The target was a bacterial DUF1737 domain-containing protein, represented by this sequence: MADAPLTYRLLTGPDDHAFCQRVSDAIAEGYVLYGSPSVTSNGGQVIAAQAVVLPGFNATVGSESAQ

The binder was an antibody Fv, which started as: VH: QVQLVQSGAEVKKPGASVKVSCKASGYTFLDSLIHWVRQAPGQGLEWMGYIAPYSGHTSYHQNFKDRVTMTRDTSISTAYMELSRLRSDDTAVYYCARTSYSGGRKIGMAIWGQGTTVTVSS VL: DIVMSQSPSSLSASVGDRVTITCKSSQSLLNSFSEKELLAWYQQKPGKSPKLLIYWASNRESGVPDRFSGSGSGTDFTLTISSLQPEDFATYYCQQLYRPSTFGQGTKLEIK

Modelled complex:
């Protein structure tokens, strides 16, 4: 059994309530937002993306990302 | 073998502080959160907070945030919990436990220290 | 805080009995990010540390006998012991894994 956290996730999905709920649930689980969200179109649907990280684990994404 | 070994029992007077240690072995100390959980005599388990050993980032339960300090010394793979301004109702067994993961997702705490009895009496 | 309500507080049973313990949360524990029920079950014997039995509501931890099973979703969860053994007399706790984490108050399972 792998016994270490996944400290970075890129969440992606349609620009809808379900995507917002997944981001909110990541925050509730202990992740923080990393960077600005991004959006694109695939010819008929808006696709959103938001990175999240666990604070305090990775020096590259952890303690400095709070700015 | 993965284990957490805690410091020995403490007897304190009201108003004092106690610092409990939790030494990790058998795994990479920096890779998992260390939680602190207490259990008063005859009572259930009460979550106090955690520390992320890599950075020292902490998250405390509101009930303890003004009296608890969680720290670590990464050179000796040891976490600490200090509780100040002790009251008689702080009498409890204090456990450390590490978060366990499957596929990068937390599952709970599969590894616990043996517990440290702290008795607060006048 | 998410409140975890366990029932019963205690029960008496005989070796070989089927036992059911329930745990209810004040809000859903299904996390749409992880796609898991953030619910674990623990066994604790007197003078000992808790032992993880079940995670994500229904997954048995390594080394846990298959007579232990977990079920439920959302706010209602159940731990079942299908055929009680002498070593199963203990106190059982559920835990929700959001932050701040909370435990149920415990269920003491005693020999009849």
């Amino acid at each position: 059994m792998a016994d270490a956290p996944l400290t970075y996730r890129l969440l992606t999905g349609p620009d809808d309530h379900a995507f917002c709920q997944r981001v909110s649930d990541a925050i509730a689980e202990g992740y923080v937002l990393y960077g600005s969200p991004s959006v694109t179109s695939n010819g008929g649907q808006v696709i959103a993306a938001q990175a999240v990280v666990l604070p305090g684990f990775n020096a590259t994404v952890g303690s400095e990302s709070a700015q | 073998q993965v284990q957490l070994v805690q410091s020995g029992a403490e007897v304190k007077k009201p108003g004092a502080s106690v610092k409990v240690s939790c030494k990790a072995s058998g795994y990479t100390f920096l890779d998992s959160l260390i939680h602190w959980v207490r259990q008063a005599p005859g009572q259930g388990l009460e979550w106090m907070g955690y520390i992320a050993p890599y950075s020292g980032h902490t998250s405390y339960h509101q009930n303890f945030k003004d009296r608890v300090t969680m720290t670590r010394d990464t050179s000796i793979s040891t976490a600490y919990m200090e509780l100040s301004r002790l009251r008689s109702d702080d009498t409890a067994v204090y456990y450390c436990a590490r978060t366990s993961y499957s596929g990068g997702r937390k599952i709970g705490m599969a590894i616990w220290g043996q517990g440290t009895t702290v008795t607060v009496s006048s | 805080d998410i409140v975890m309500s366990q029932s019963p507080s205690s029960l008496s049973a005989s070796v070989g009995d089927r036992v059911t313990i329930t745990c209810k949360s004040s809000q859903s524990l299904l996390n749409s990010f992880s796609e898991k029920e953030l619910l674990a079950w623990y066994q604790q014997k007197p003078g000992k540390s808790p032992k993880l039995l079940i995670y994500w509501a229904s997954n048995r931890e390594s080394g846990v006998p298959d007579r232990f099973s977990g079920s439920g979703s959302g706010t209602d969860f159940t731990l079942t012991i299908s055929s009680l053994q002498p070593e199963d007399f203990a106190t059982y706790y559920c835990q929700q894994l959001y932050r701040p984490s909370t435990f149920g108050q415990g269920t003491k399972l005693e020999i009849k």

Residues were numbered sequentially along each chain, without an antibody numbering scheme. The target site comprised a helical face from Q21 to E29, the strand residues R9, L11 and V52, and the loop segments D3 to L6, G30 to Y31 and P55 to A59. All structures and outcomes were computed predictions, untested by experiment. Each design was built from and ranked against the current lead, initially the starting Fv, which could not be placed reliably on the target.

The first design combined heavy-chain Y54L and H57L in CDR-H2, where neither original residue had assignable contacts. The predicted effect on binding was detrimental. The binding mode remained uncertain, leaving the decline unexplained, and the pair was dropped.

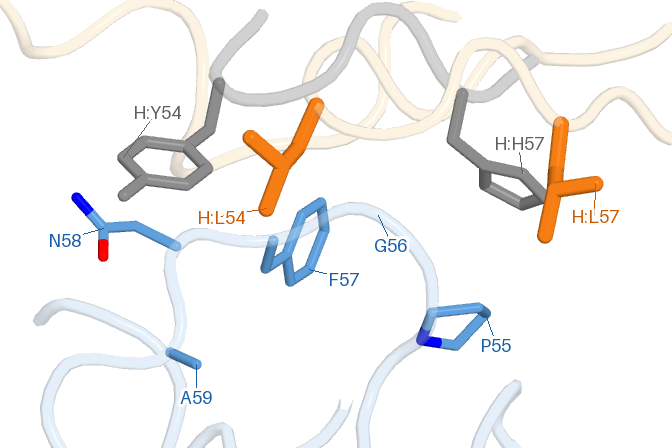
Heavy-chain Y54L and H57L, with old side chains in gray, new ones in orange and target P55 to A59 in blue. The close-ups each come from a single predicted structure, whose polar contacts are dashed; a bond that most other predictions lack is treated as absent in the text.

Heavy-chain Y101F removed a hydroxyl from a CDR-H3 tyrosine whose partners were likewise unknown. This variant was modelled as the weaker binder. It also lacked a dependable pose, so the hydroxyl's role could not be read from contacts.

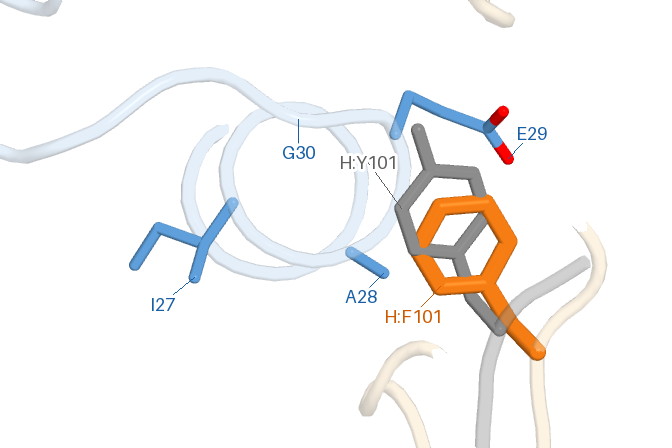
Heavy-chain Y101F near target I27 to G30, with the old binder laid onto the new pose.

Light-chain Y98K exchanged a CDR-L3 ring, again without defined contacts, for a flexible cation. It appeared to impair predicted binding. No reliable complex emerged to explain why, and the starting Fv remained the current lead.

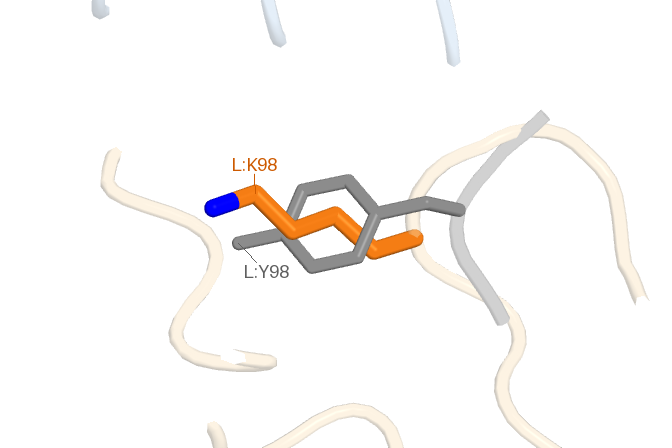
Light-chain Y98K, with the old binder laid onto the new pose and no target residue close enough to draw.

Heavy-chain Y54D put a short acid in place of the CDR-H2 tyrosine, whose contacts were still undefined. With it installed, the Fv was predicted to be a far superior binder and became the current lead. The complex was now well defined: heavy-chain D54 lay against target F57 and N58 and hydrogen-bonded to both the backbone and side chain of N58. A compact hydrogen-bond acceptor probably suited this loop better than bulky tyrosine or nonpolar leucine.

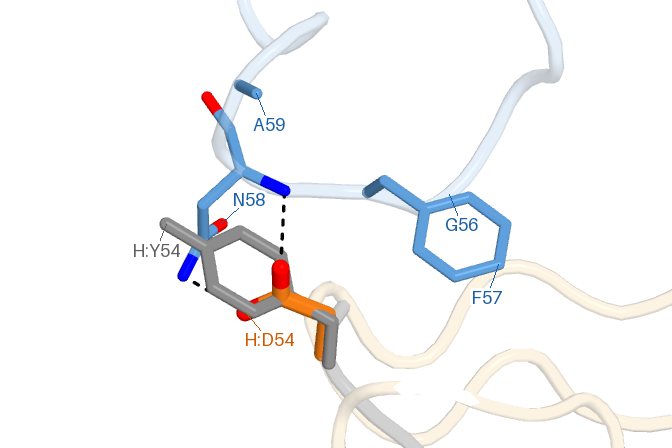
Heavy-chain Y54D beside target G56, F57, N58 and A59.

The next design paired heavy-chain Y101D with light-chain Y98L. The heavy-chain tyrosine had covered target D3, A4 and P5, while the light-chain tyrosine had rested on A28. The computed outcome was a large decline in binding, and the pose became uncertain again. Losing both rings and placing an acid near target D3 were plausible causes, although the replacements were not separated.

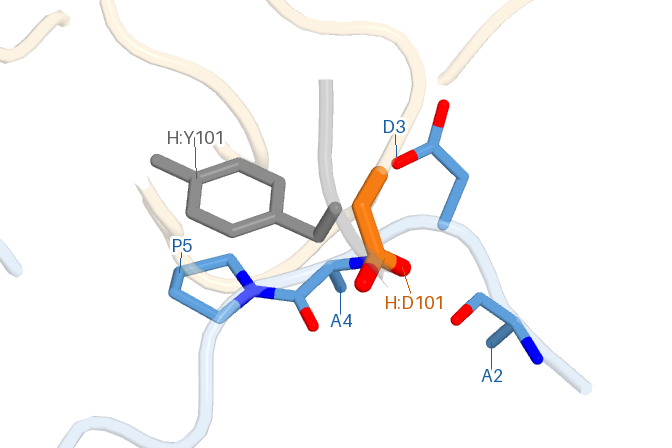
Heavy-chain Y101D near target A2 to P5, with the variant laid onto the earlier design's pose.

Heavy-chain L30T in CDR-H1 and light-chain L30Y in CDR-L1 replaced leucines that had only grazed target F57 and D25, respectively. Predicted affinity rose far above that of the current lead, and both were carried forward. The new residues made equally marginal contact with the same partners, so the contacts did not explain the gain, and neither replacement could be credited alone.

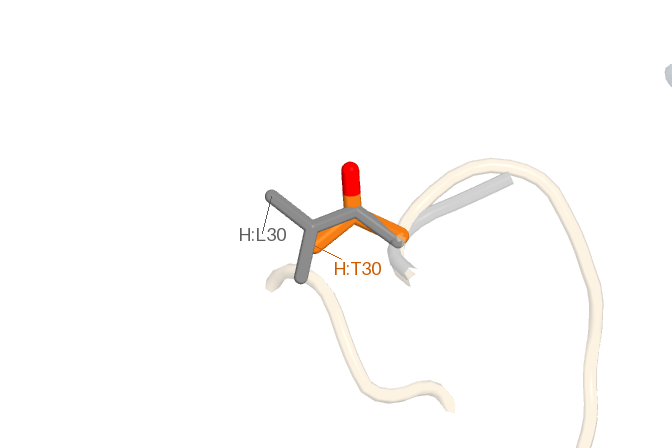
Heavy-chain L30T, with no target residue close enough to draw.

Light-chain F33D replaced a CDR-L1 ring nestled among target R9, L11, D25, A26, E29, Y31 and V52. Its effect on modelled binding was strongly detrimental. The aspartate formed salt bridges with target R9 and R22, and the pose shifted. Heavy-chain Y50 gained contacts with target A28 and E29, but heavy-chain L33, A52 and D54 lost their packing against target G56 and F57. Ion pairs apparently could not substitute for a ring filling this partly hydrophobic patch.

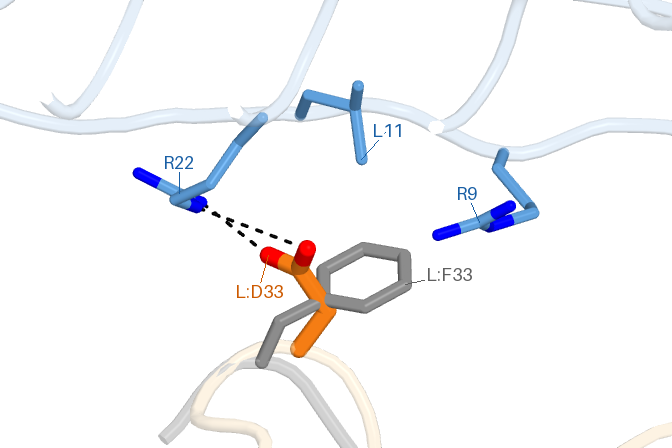
Light-chain F33D with target R9, L11 and R22, the old binder laid onto the new pose.

Heavy-chain S100E altered a CDR-H3 serine that had brushed target D3. The variant was predicted to bind about as strongly as the current lead and was not retained. The glutamate only skimmed target A2. Target D3 gained a hydrogen bond from the heavy-chain G103 backbone but lost one from the Y101 backbone, along with its salt bridge to heavy-chain R98. These changes may have roughly cancelled.

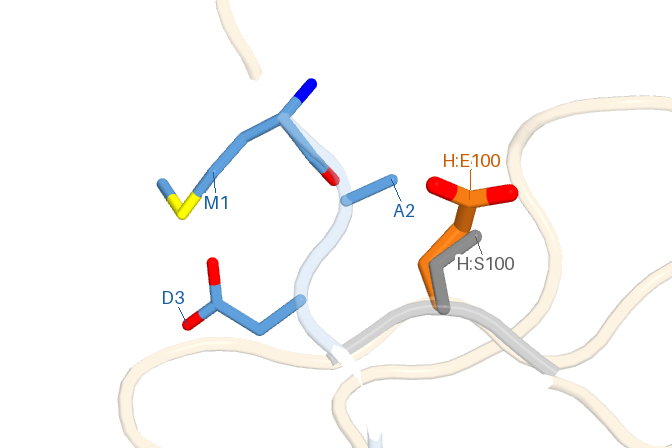
Heavy-chain S100E near target M1, A2 and D3.

Heavy-chain T58Q lengthened a CDR-H2 residue that had no persistent target contact. It appeared to have little effect on predicted binding, and threonine stayed. Glutamine found no stable partner either, suggesting that the position lay outside the working interface.

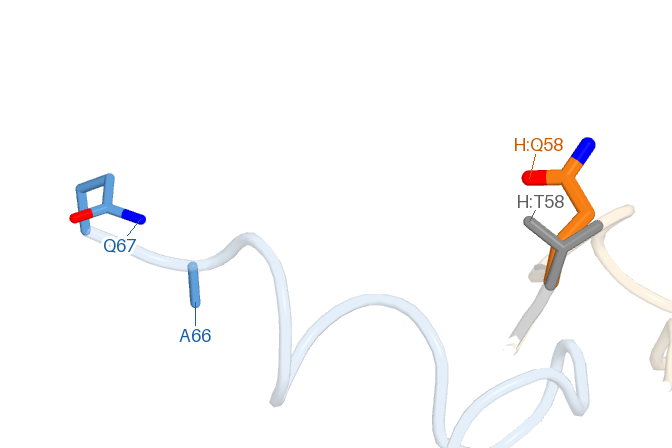
Heavy-chain T58Q with target A66 and Q67.

Light-chain Y98W enlarged the ring resting on target A28. With tryptophan installed, the Fv was expected to be a roughly equivalent binder, and the current lead stood. The indole reached target D25 as well as A28, and light-chain N31 gained a hydrogen bond to target E29. The position seemed to accept either aromatic residue without rewarding the extra surface.

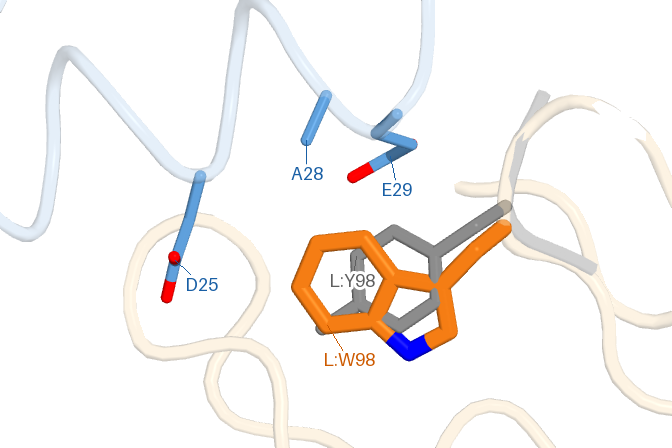
Light-chain Y98W against target D25, A28 and E29.

Light-chain S32Q changed a CDR-L1 serine that had hydrogen-bonded to target D25 through both backbone and side chain. The computed outcome was essentially no change, and serine was kept. Glutamine preserved the backbone bond and traded the side-chain bond for packing against target Q21, perhaps an even exchange.

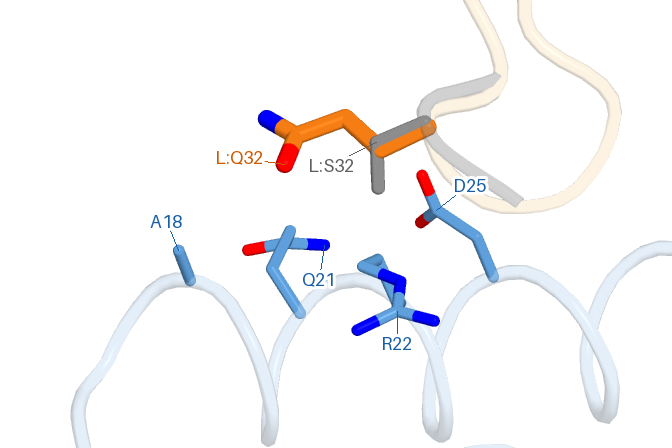
Light-chain S32Q near target A18, Q21, R22 and D25.

Light-chain N31S shortened the neighboring asparagine, which had lain against target D25 and hydrogen-bonded to its backbone. Predicted affinity rose, and this design became the current lead. The serine hydrogen-bonded instead to target E29, which also gained a hydrogen bond from light-chain S34 and packing from light-chain Y98. The smaller side chain probably let the loop gather its hydroxyls around this carboxylate.

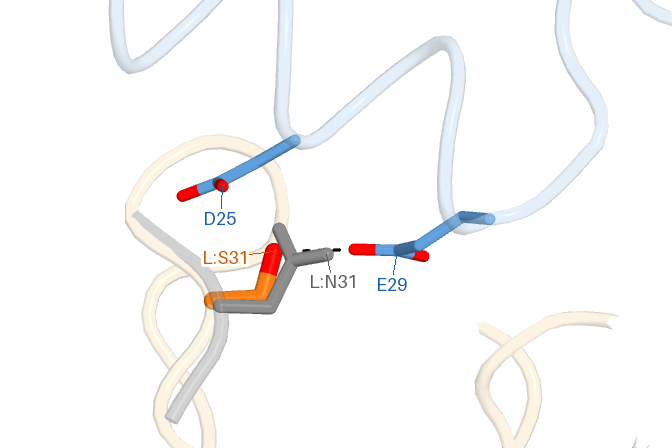
Light-chain N31S beside target D25 and E29.

Heavy-chain H57D was then combined with light-chain F33D. The histidine had contacted target P55 and G56, while the phenylalanine had filled its patch between helix and strands and made a backbone hydrogen bond to target R9. The predicted effect on binding was detrimental. Heavy-chain D57 touched target G56 and hydrogen-bonded to its backbone. Light-chain D33 paired with target R9 and still touched D25 and A26, but sat near the like charge of E29. Elsewhere, heavy-chain R105 gained a salt bridge to target E29, and heavy-chain D54 lost packing against N58. The missing ring and charge repulsion plausibly outweighed the new polar contacts.

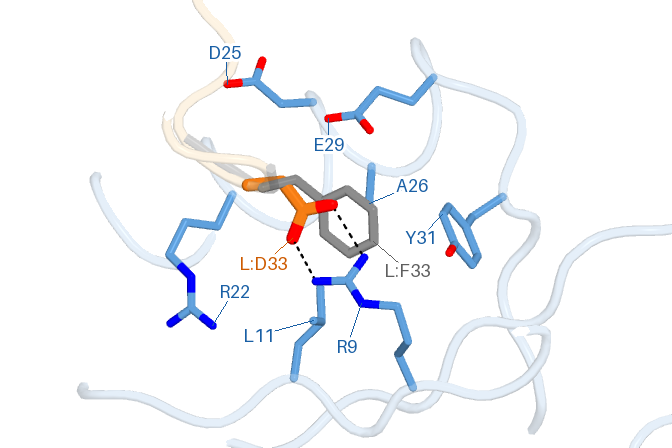
Light-chain F33D among target R9, L11, R22, D25, A26, E29 and Y31.

Another design joined light-chain S31N, reverting the serine bonded to target E29, with light-chain F33Y, adding a hydroxyl to the ring beside target L11 and V52. It was modelled as a much weaker binder. Asparagine returned to target D25, and the E29 contacts of light-chain S34 and Y98 disappeared, as did a hydrogen bond from heavy-chain D54 to target N58. The new tyrosine hydrogen-bonded to target Y31 but lost the V52 contact and the backbone bond to R9. The reversion presumably explained part of the decline, whose size suggested that the hydroxyl also fitted poorly.

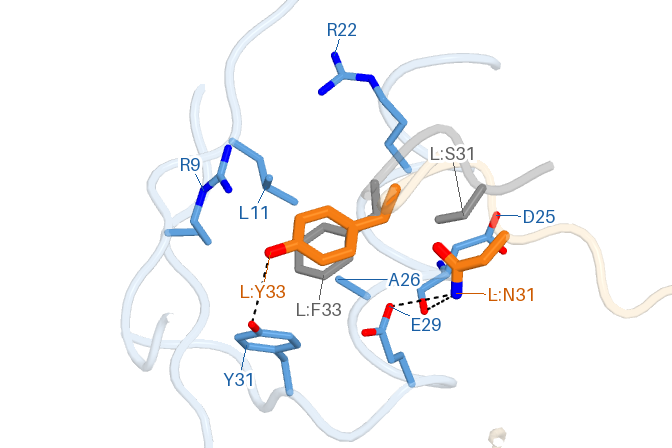
Light-chain F33Y and S31N among target R9, L11, R22, D25, A26, E29 and Y31.

Heavy-chain D54L with light-chain F33D replaced both the acid bonded to target N58 and the ring spanning the target's helix and strands. The pair appeared to impair predicted binding severely. Leucine still touched target F57 but lost N58, while the aspartate again bridged to target R9 close to E29. Both ends of the interface had probably been weakened, although their shares were not isolated.

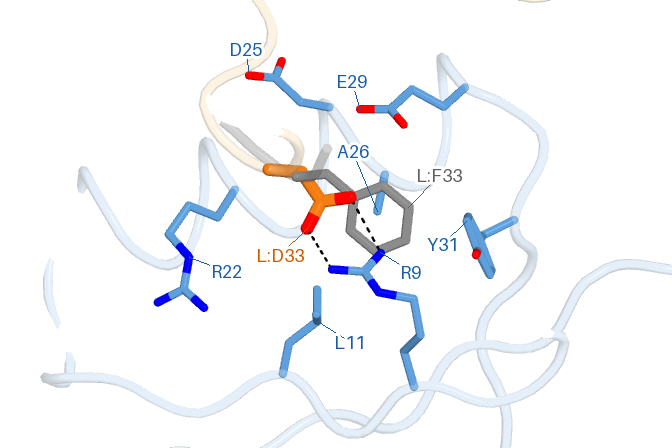
Light-chain F33D with target R9, L11, R22, D25, A26, E29 and Y31.

The best design overall carried heavy-chain L30T and Y54D with light-chain L30Y and N31S. It ranked far above the start, had a confidently predicted interface, and read: VH: QVQLVQSGAEVKKPGASVKVSCKASGYTFTDSLIHWVRQAPGQGLEWMGYIAPDSGHTSYHQNFKDRVTMTRDTSISTAYMELSRLRSDDTAVYYCARTSYSGGRKIGMAIWGQGTTVTVSS VL: DIVMSQSPSSLSASVGDRVTITCKSSQSLYSSFSEKELLAWYQQKPGKSPKLLIYWASNRESGVPDRFSGSGSGTDFTLTISSLQPEDFATYYCQQLYRPSTFGQGTKLEIK

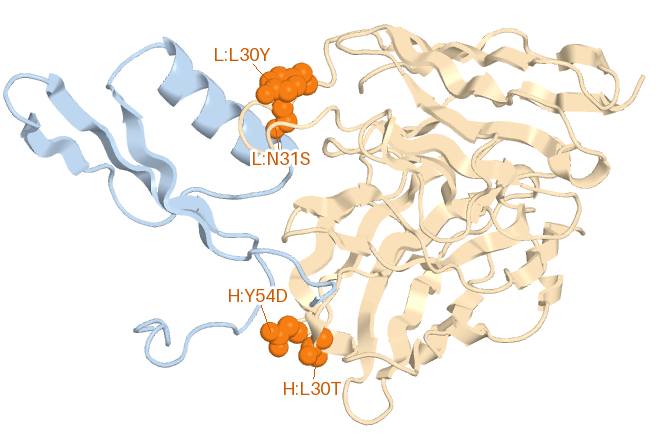
The final complex, with the target in pale blue, the binder in pale orange and side chains differing from the start as orange spheres.

Taken together, the predictions favored phenylalanine at light-chain 33, covering the patch around target L11, A26 and V52, and a short hydrogen-bond acceptor, aspartate, at heavy-chain 54 facing target N58. They favored serine at light-chain 31, which joined light-chain S32 and S34 in presenting hydroxyls to the acidic helix at target D25 and E29. Aromatic residues appeared useful at heavy-chain 101, over target D3 to P5, and at light-chain 98, where tyrosine and tryptophan served about equally. Heavy-chain T30 and light-chain Y30 were favored as a pair for unexplained reasons, whereas heavy-chain 58 and 100 and light-chain 32 tolerated the polar replacements tried. The predictions disfavored designs with an acid or an added hydroxyl at light-chain 33, a bulky or nonpolar residue at heavy-chain 54, no tyrosine at heavy-chain 101, or no ring at light-chain 98.